# Side-chain swaps in a minibinder against Opisthorchis phosphoserine phosphatase

The target is phosphoserine phosphatase from Opisthorchis.

Target sequence: MRGAYSILNFPSRRVHWVGKDVVQRLQNSGLHVCLVSGGFYPLVEPVAKLLNVPLENVYCNQLLFRDDGAYLGFDDTAPTCRSDGKATVVDSLIRRFQTGVIIVGDGMTDAKACPPATFFIGFGGNADRPPVRAATPYFCTTMQELLELFRSVGLVL

Starting binder sequence: MSEEEKLREKLLKEAIRILRSFGGDMEEKVYERMLNFLEEIFGDDELVEQFKEAYREWKRRRRRRRR

Computed backbone of the complex, before any changes:
Amino acid sequence: MRGAYSILNFPSRRVHWVGKDVVQRLQNSGLHVCLVSGGFYPLVEPVAKLLNVPLENVYCNQLLFRDDGAYLGFDDTAPTCRSDGKATVVDSLIRRFQTGVIIVGDGMTDAKACPPATFFIGFGGNADRPPVRAATPYFCTTMQELLELFRSVGLVL
Amino acid sequence: MSEEEKLREKLLKEAIRILRSFGGDMEEKVYERMLNFLEEIFGDDELVEQFKEAYREWKRRRRRRRR
């Protein structure tokens, strides 16, 4: 089944050619790549653009400002405000794309999204956390290892 | 300048702009989320340390104004 999985929370440590190449390979294979972050849109959007991830595939938190530019507030209604909110995003991606979801991340907030994600791949290239290693049989620290794990869970890359 | 170096500069500038948009009441959770994001992208990087220092300086100026 082509496009059976969407990729969520793609790791981008020291955003360089290898990470950008991995995203391009996934997209060329017909997969949808999304970024899900507890960060804020003004900081996440430049990363998405560098990785060539469409802004409609970016899910993160919003800061509110008055017309004069002064900080007005933190919109804490988005799922990405909560430690368990990535599961809500995964549910929406399953509906939006009519696919399973693979979530890649370095934290327990990522692990908690599986289920409903089909697989959680732990990426420890930036932060290598023992609870994350314990939460999945799929753990890697390099982009080359990540490609191998994608193949082992059934992706054709 | 590499795309990574351009991204680093852009993210630092944007993070400091957001920090400075707080006139008096920045919630620590906003700072922590920005910091966590920068650490996720760059790890133990000089950019992250520069942002921490900008925050400390911002706090010092707020204490002076409050007096």
């Amino acid at each position: 089944m082509r496009g059976a999985y969407s990729i969520l929370n793609f790791p981008s440590r020291r955003v360089h050619w290898v990470g950008k190449d991995v995203v391009q390979r996934l997209q060329n294979s017909g997969l949808h790549v999304c970024l899900v972050s507890g960060g804020f849109y003004p900081l996440v959007e430049p990363v998405a653009k560098l990785l060539n991830v469409p802004l409609e595939n970016v899910y993160c938190n919003q800061l509110l400002f008055r017309d004069d530019g002064a900080y007005l507030g933190f919109d804490d209604t988005a799922p990405t405000c909560r430690s368990d909110g990535k599961a809500t995003v995964v549910d929406s991606l399953i509906r939006r794309f009519q696919t399973g979801v693979i979530i890649v991340g370095d934290g327990m907030t990522d692990a908690k999204a599986c289920p409903p994600a089909t697989f959680f791949i732990g990426f420890g290239g930036n932060a290598d956390r023992p609870p994350v290693r314990a939460a999945t049989p799929y753990f890697c620290t390099t982009m080359q290892e990540l490609l191998e794990l994608f193949r082992s869970v059934g992706l054709v890359l | 300048m590499s795309e990574e170096e351009k991204l680093r500069e852009k993210l630092l500038k944007e993070a400091i702009r957001i920090l400075r948009s707080f006139g008096g009441d920045m919630e620590e959770k906003v700072y922590e989320r920005m910091l966590n994001f920068l650490e996720e992208i760059f790890g133990d990087d000089e950019l992250v340390e520069q942002f921490k220092e900008a925050y400390r300086e911002w706090k010092r100026r707020r204490r002076r104004r409050r007096r």

All structures and outcomes here come from a model's predictions, not from laboratory measurement.

## Trial 1: F to W at position 42

Swapping F to W at position 42, in the binder's second helix, gives a large predicted loss against the starting design, our first incumbent. Binder F42 only grazes target R13, and W42 finds no lasting partner. Binder E4 also loses contact with target V15. The bigger ring may fit poorly here, but these small changes do not explain so large a drop.

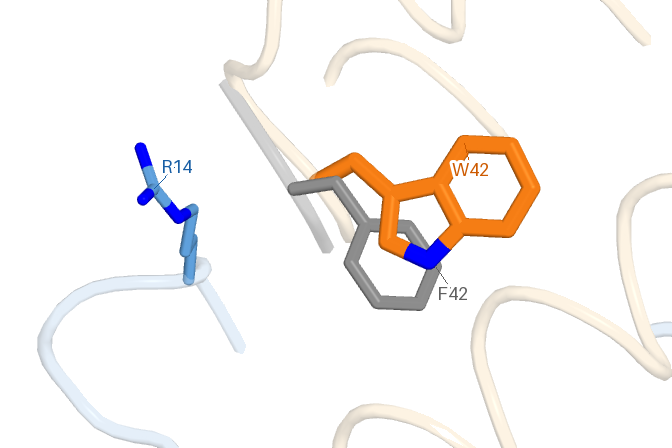
F to W at position 42 near target R14, with the old side chain in gray, the new one in orange and the target's residues in blue. In every panel, a dashed line is a polar contact in that particular model; the discussion ignores those that don't recur across predictions.

## Trial 2: E to Q at position 27

With E to Q at position 27, in the second helix, predicted binding is essentially unchanged, and the incumbent stays. Binder E27 brushes target Y71 and F74, while Q27 has no consistent contact. Elsewhere, binder R17, I18 and S21 gain contacts with target Y71, as E14 leaves target P42 and I18 leaves target L43. The negative charge appears dispensable.

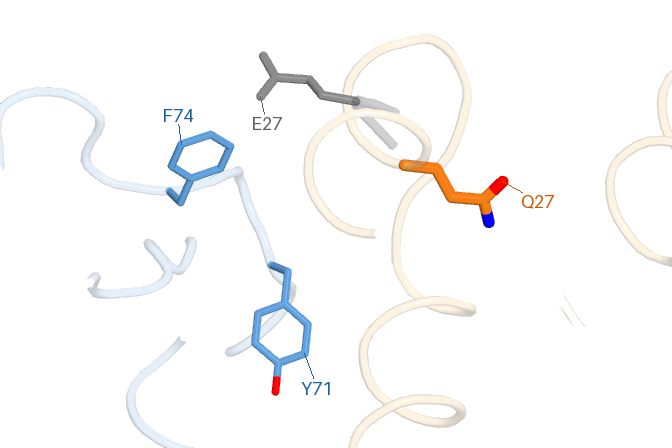
E to Q at position 27, beside target Y71 and F74.

## Trial 3: E to A at position 3

The swap of E to A at position 3, early in the first helix, scores below the incumbent and is dropped. Binder E3 forms a salt bridge with target K20 and rests against target L50. A3 keeps neither, touching target W17 instead, while binder E4 trades its contact with target V15 for a hydrogen bond to H16. Removing the acidic side chain plausibly costs more than the new contacts return.

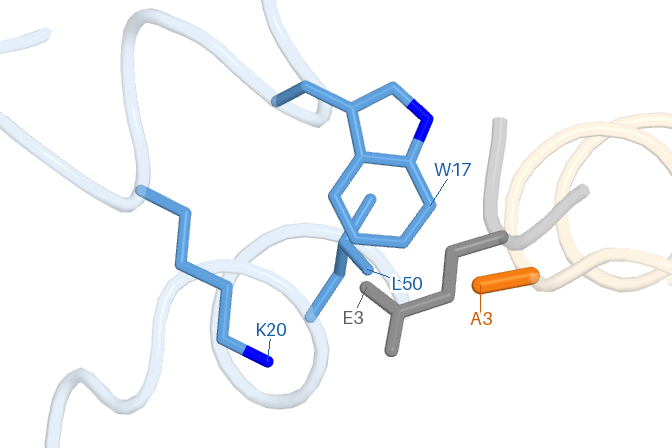
E to A at position 3, with target W17, K20 and L50.

## Trial 4: S to M at position 21

Changing S to M at position 21, at the end of the first helix, is predicted to be neutral and is not kept. Both residues lie against target F65, but M21 lacks the backbone hydrogen bond that S21 makes with target Y71. Binder E4 again loses target V15. The longer, greasier side chain reaches no new partner.

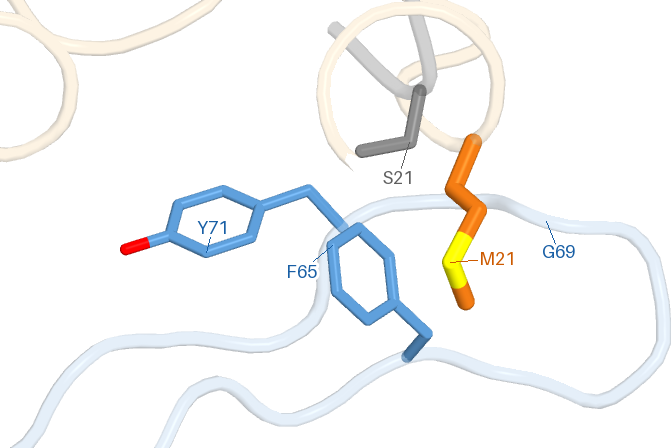
S to M at position 21, with target F65, G69 and Y71.

## Trial 5: L to I at position 7

After L to I at position 7, in the first helix, predicted binding is sharply reduced, so leucine stays. Binder L7 nestles among target V15, P46, V47 and L50, whereas I7 reaches only P46. Binder I18 also loses target L43, though S21 gains contact with target Y71. Isoleucine is as large as leucine but branches closer to the backbone, which suggests that this nonpolar patch is sensitive to shape.

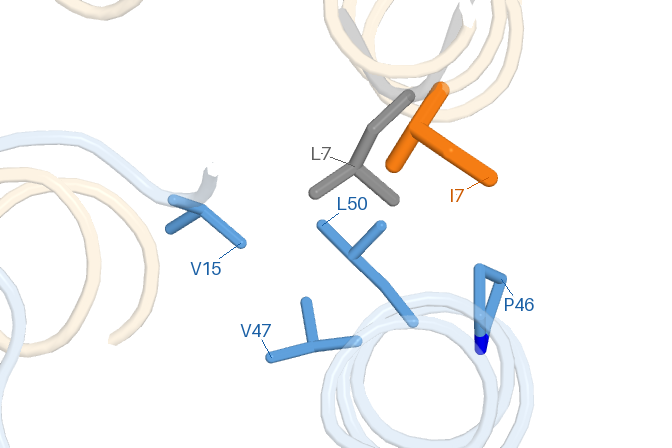
L to I at position 7, among target V15, P46, V47 and L50.

## Trial 6: A to Y at position 15

A to Y at position 15, in the first helix, makes the design much less likely to bind, by the model, and is discarded. The methyl group of binder A15 sits against target L43. With tyrosine, the model cannot place the binder reliably, so there are no new contacts to interpret. A reasonable inference is that the ring has too little room.

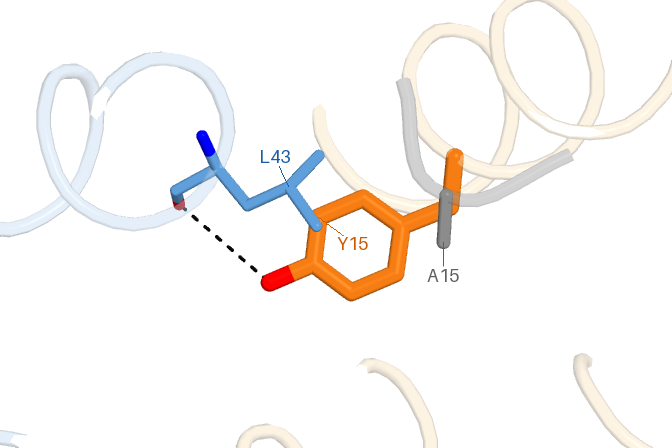
A to Y at position 15, next to target L43.

## Trial 7: D to N at position 45

D to N at position 45, in the loop after the second helix, scores about level with the incumbent, which is retained. Neither residue holds a contact with the target, so removing the charge has little to act on. The contact between binder E4 and target V15 disappears in another neutral trial, suggesting that it matters little.

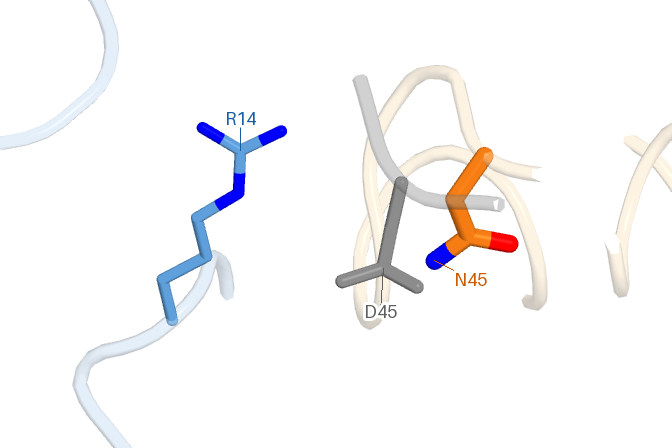
D to N at position 45, shown with target R14.

## Trial 8: G to D at position 43

Swapping G to D at position 43, in the same loop, is predicted to be strongly deleterious and is rejected. Binder G43 skims target R13 and N126. D43 makes a hydrogen bond to N126, but binder E14 comes away from target P42 and L43, and E4 from target V15. Glycine allows backbone angles that other residues resist, so replacing it may strain the turn despite the added bond.

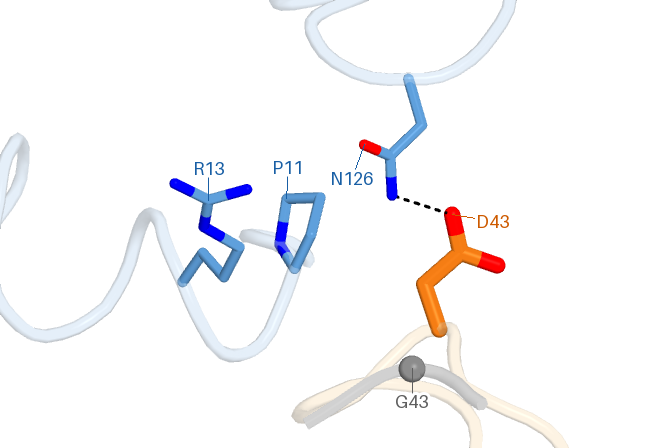
G to D at position 43, with target P11, R13 and N126.

## Trial 9: L to F at position 11

L to F at position 11, in the first helix, scores far below the incumbent and is set aside. Binder L11 lies against target L43 and P46, while the variant has no trustworthy modelled arrangement on the target. The rigid aromatic ring probably cannot fit where the branched leucine does.

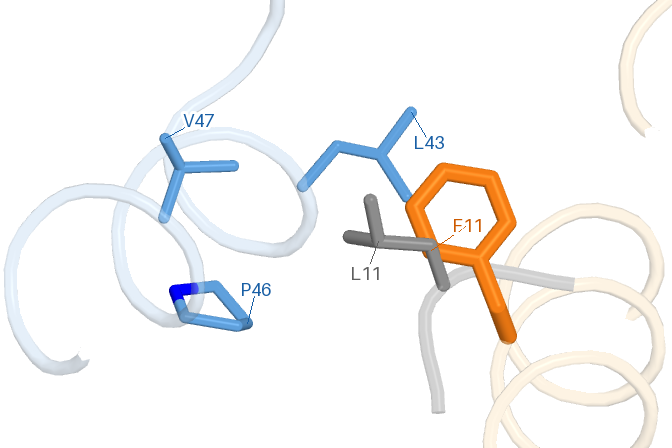
L to F at position 11, with the variant laid onto the earlier design's pose beside target L43, P46 and V47.

## Trial 10: I to L at position 41

With I to L at position 41, late in the second helix, predicted binding is improved, and this design becomes the incumbent. Binder I41 makes only glancing contact with target S12, R13, R14, V15, V47 and N126. L41 settles against V47 and forms a backbone-to-backbone hydrogen bond with R13, although binder E4 loses target V15 and I18 loses target L43. Moving the branch point outward may let side chain and backbone both seat more closely.

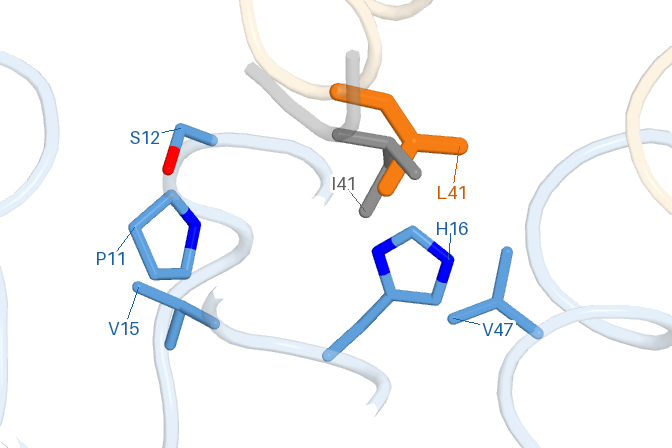
I to L at position 41, with target P11, S12, V15, H16 and V47.

## Trial 11: E to D at position 3

E to D at position 3 is predicted to be neutral against the new incumbent and is not carried forward. In this background, binder E3 touches target L50 without a steady salt bridge to K20. D3 keeps L50 and adds target W17, while binder E4 gains target R14. Since alanine scores lower and aspartate does not, negative charge may matter more than length here, though the backgrounds differ.

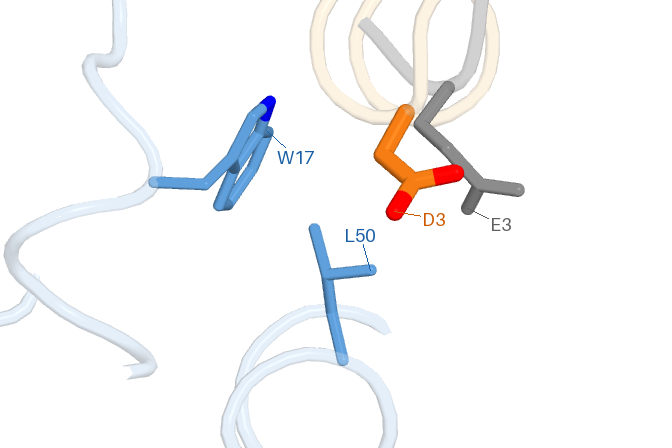
E to D at position 3, beside target W17 and L50.

## Trial 12: L to D at position 41

Changing L to D at position 41 brings a large predicted loss, so L41 remains. Its contact with target V47 and backbone bond with R13 give way to hydrogen bonds from D41 to target S37 and the G38 backbone. The pose shifts too: binder M26 meets target G73 and F74, and E40 pairs with target R129, while S21 loses target F65 and Y71 and V30 loses target L63. New polar contacts apparently cannot replace a nonpolar side chain near V47.

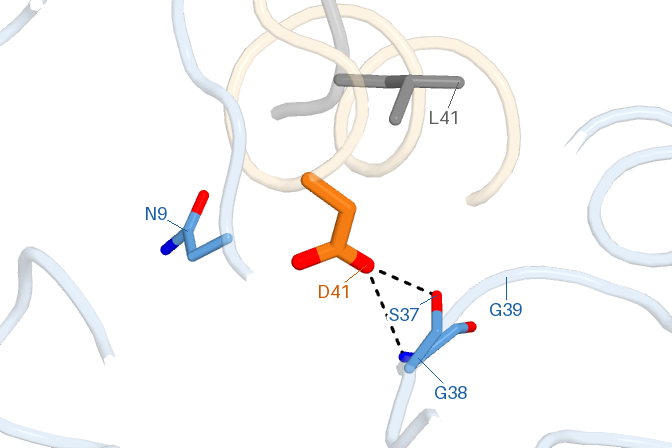
L to D at position 41, with the old binder laid onto the new pose near target N9, S37, G38 and G39.

## Trial 13: E to L at position 27

E to L at position 27 leaves predicted binding about the same, and the incumbent holds. The faint contact of binder E27 with target Y71 and F74 fades, and L27 finds no regular partner. Binder F22 and M26 gain contacts around target G73, while S21 loses target F65 and Y71 and V30 loses target L63. With acidic, amide and nonpolar side chains scoring alike, this position looks permissive.

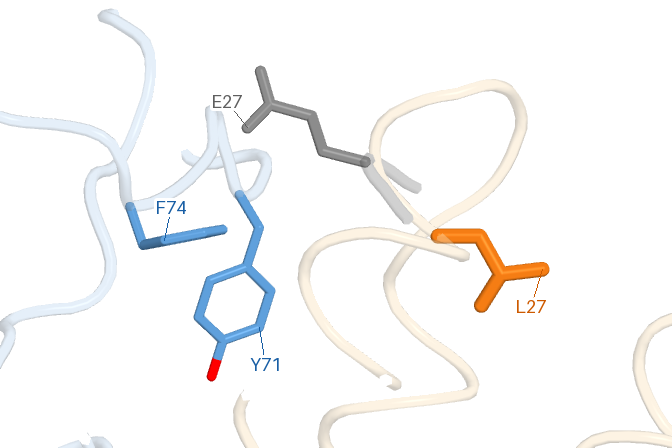
E to L at position 27, beside target Y71 and F74.

## Trial 14: I to R at position 18

By the model, I to R at position 18, in the first helix, leaves the design far less likely to bind, and the swap is dropped. Binder I18 spans target P42 and L63, but R18 keeps only P42. Binder S21 loses target F65 and Y71 as F22 picks up F65, and binder E40 moves its backbone bond from target N126 to R13. A charged group is probably costly to bury against this nonpolar surface.

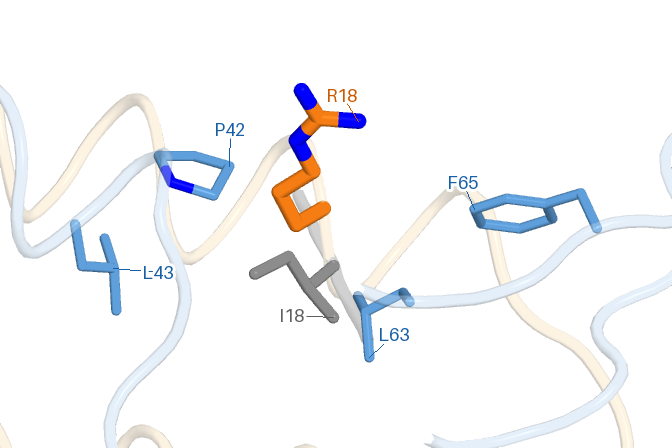
I to R at position 18, with target P42, L43, L63 and F65.

## Trial 15: L to M at position 11

The swap of L to M at position 11 is predicted to be strongly deleterious, and leucine is retained. Binder M11 keeps the contacts with target L43 and P46 and adds V47. Binder I18 regains target L43, while R33 loses a hydrogen bond to the backbone of target G38. The contacts do not readily explain the drop, but with both phenylalanine and methionine scoring poorly, leucine's particular shape seems important.

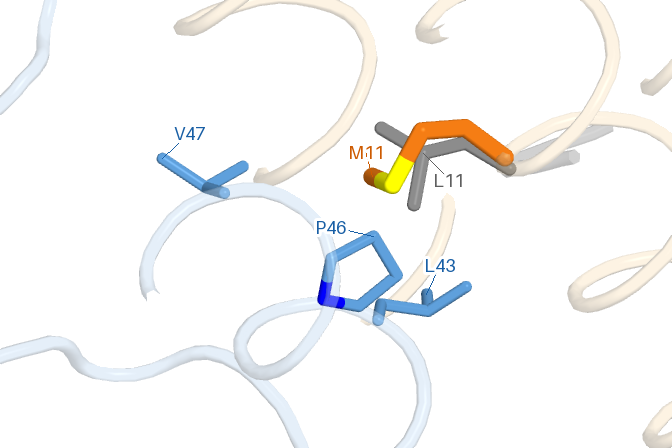
L to M at position 11, with target L43, P46 and V47.

## Trial 16: M to W at position 34

M to W at position 34, in the second helix, scores far below the incumbent and is discarded. Binder M34 rests on target F40 and L43. W34 keeps these and extends to target L63, which binder I18 then no longer touches. The bulky ring may gain its contact by displacing a neighbor that already fits well.

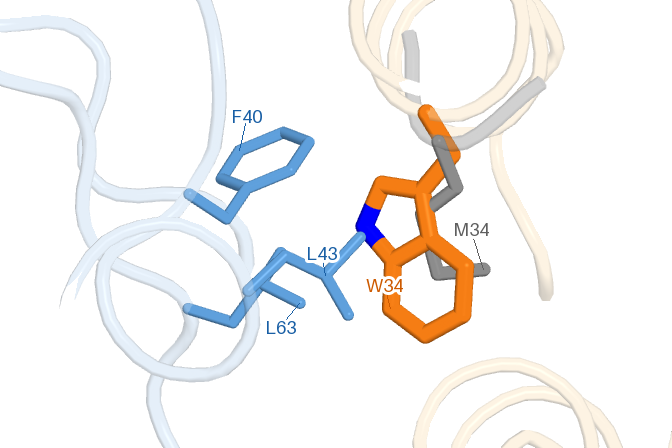
M to W at position 34, with target F40, L43 and L63.

## Trial 17: A to R at position 15

After A to R at position 15, predicted binding is greatly reduced, so alanine stays. In this background, A15 and R15 alike only graze target L43. However, binder V30 loses target L63, and R33 loses its bond to the backbone of target G38. As with tyrosine, the likely problem is bulk, which here seems to disturb the seating of the second helix.

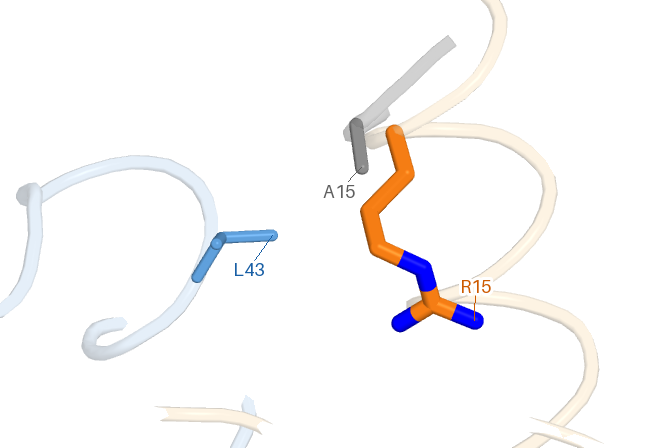
A to R at position 15, next to target L43.

## Trial 18: M to R at position 26

Swapping M to R at position 26, in the loop between the first two helices, gives a predicted gain and a new incumbent. Binder M26 has no lasting target contact. R26 lies along target F74, hydrogen-bonds to its backbone and forms a salt bridge with target D76. Binder R17 gains a bond to the backbone of target G69, and I18 reaches target F65 and Y71 as S21 loses its earlier contacts with them. Arginine seems to suit this spot because its long stem can cover a ring while its charged tip reaches an acid.

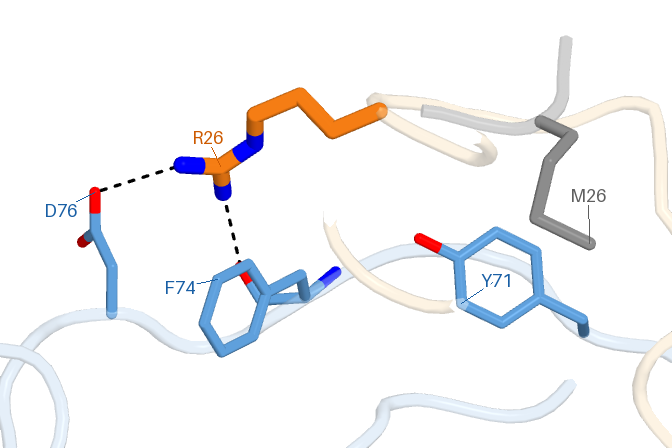
M to R at position 26, with the old binder laid onto the new pose near target Y71, F74 and D76.

## Trial 19: K to R at position 10

K to R at position 10, in the first helix, scores about the same as the incumbent and is not adopted. Both binder residues lean on target P46. That contact probably uses the hydrocarbon stem they share, and arginine's different tip finds no additional partner.

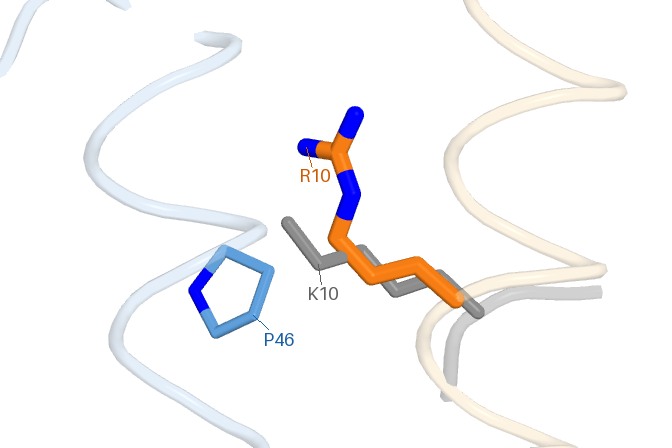
K to R at position 10, beside target P46.

## The resulting design

The best design carries I to L at position 41 and M to R at position 26. It scores far above the starting design, and its interface is predicted with confidence.

Final binder sequence: MSEEEKLREKLLKEAIRILRSFGGDREEKVYERMLNFLEELFGDDELVEQFKEAYREWKRRRRRRRR

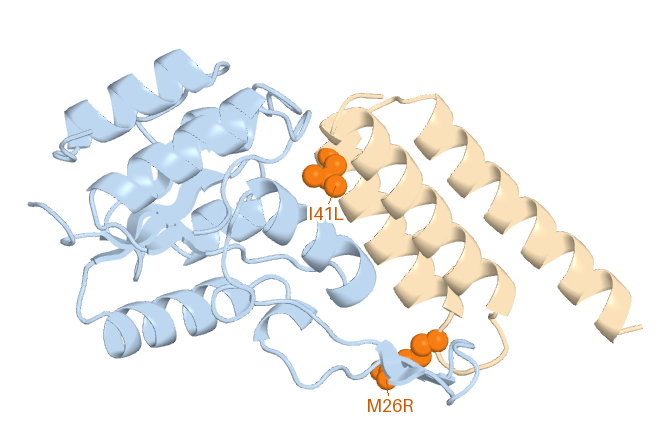
The whole final complex, with the target in pale blue, the binder in pale orange and the changed side chains, R26 and L41, as orange spheres.

## What this target wants from a binder

The predictions favor a closely fitted nonpolar face across two helices. Binder L7, L11 and F37 cover the target helix that bears L43, P46, V47 and L50, while binder I18, V30 and M34 cover the adjoining surface around target F40, L63 and Y71. Among the residues tried, the model prefers leucine at positions 7, 11 and 41, a small alanine at 15, isoleucine at 18 and methionine at 34. Binder V30 and F37 are never swapped, so their roles are inferred from contacts alone, as is that of R33, which bonds to the backbones of target G38, T80 and C81.

Around that face, the predictions favor arginine at position 26 to meet target F74 and D76, an acidic residue at 3 and glycine at 43. Exact partners can shift: in the final complex, binder L41 touches target S12 and makes its backbone bond with R14. Positions 10, 21, 27 and 45 tolerate the swaps tried without a predicted benefit.

The model disfavors extra bulk at positions 15, 34 and 42, charge at 18 and 41, and even conservative changes of shape at 7 and 11. Added contacts alone do not ensure a predicted gain. Here the gains come where a residue has little or no contact with the target and its replacement complements the surface within reach.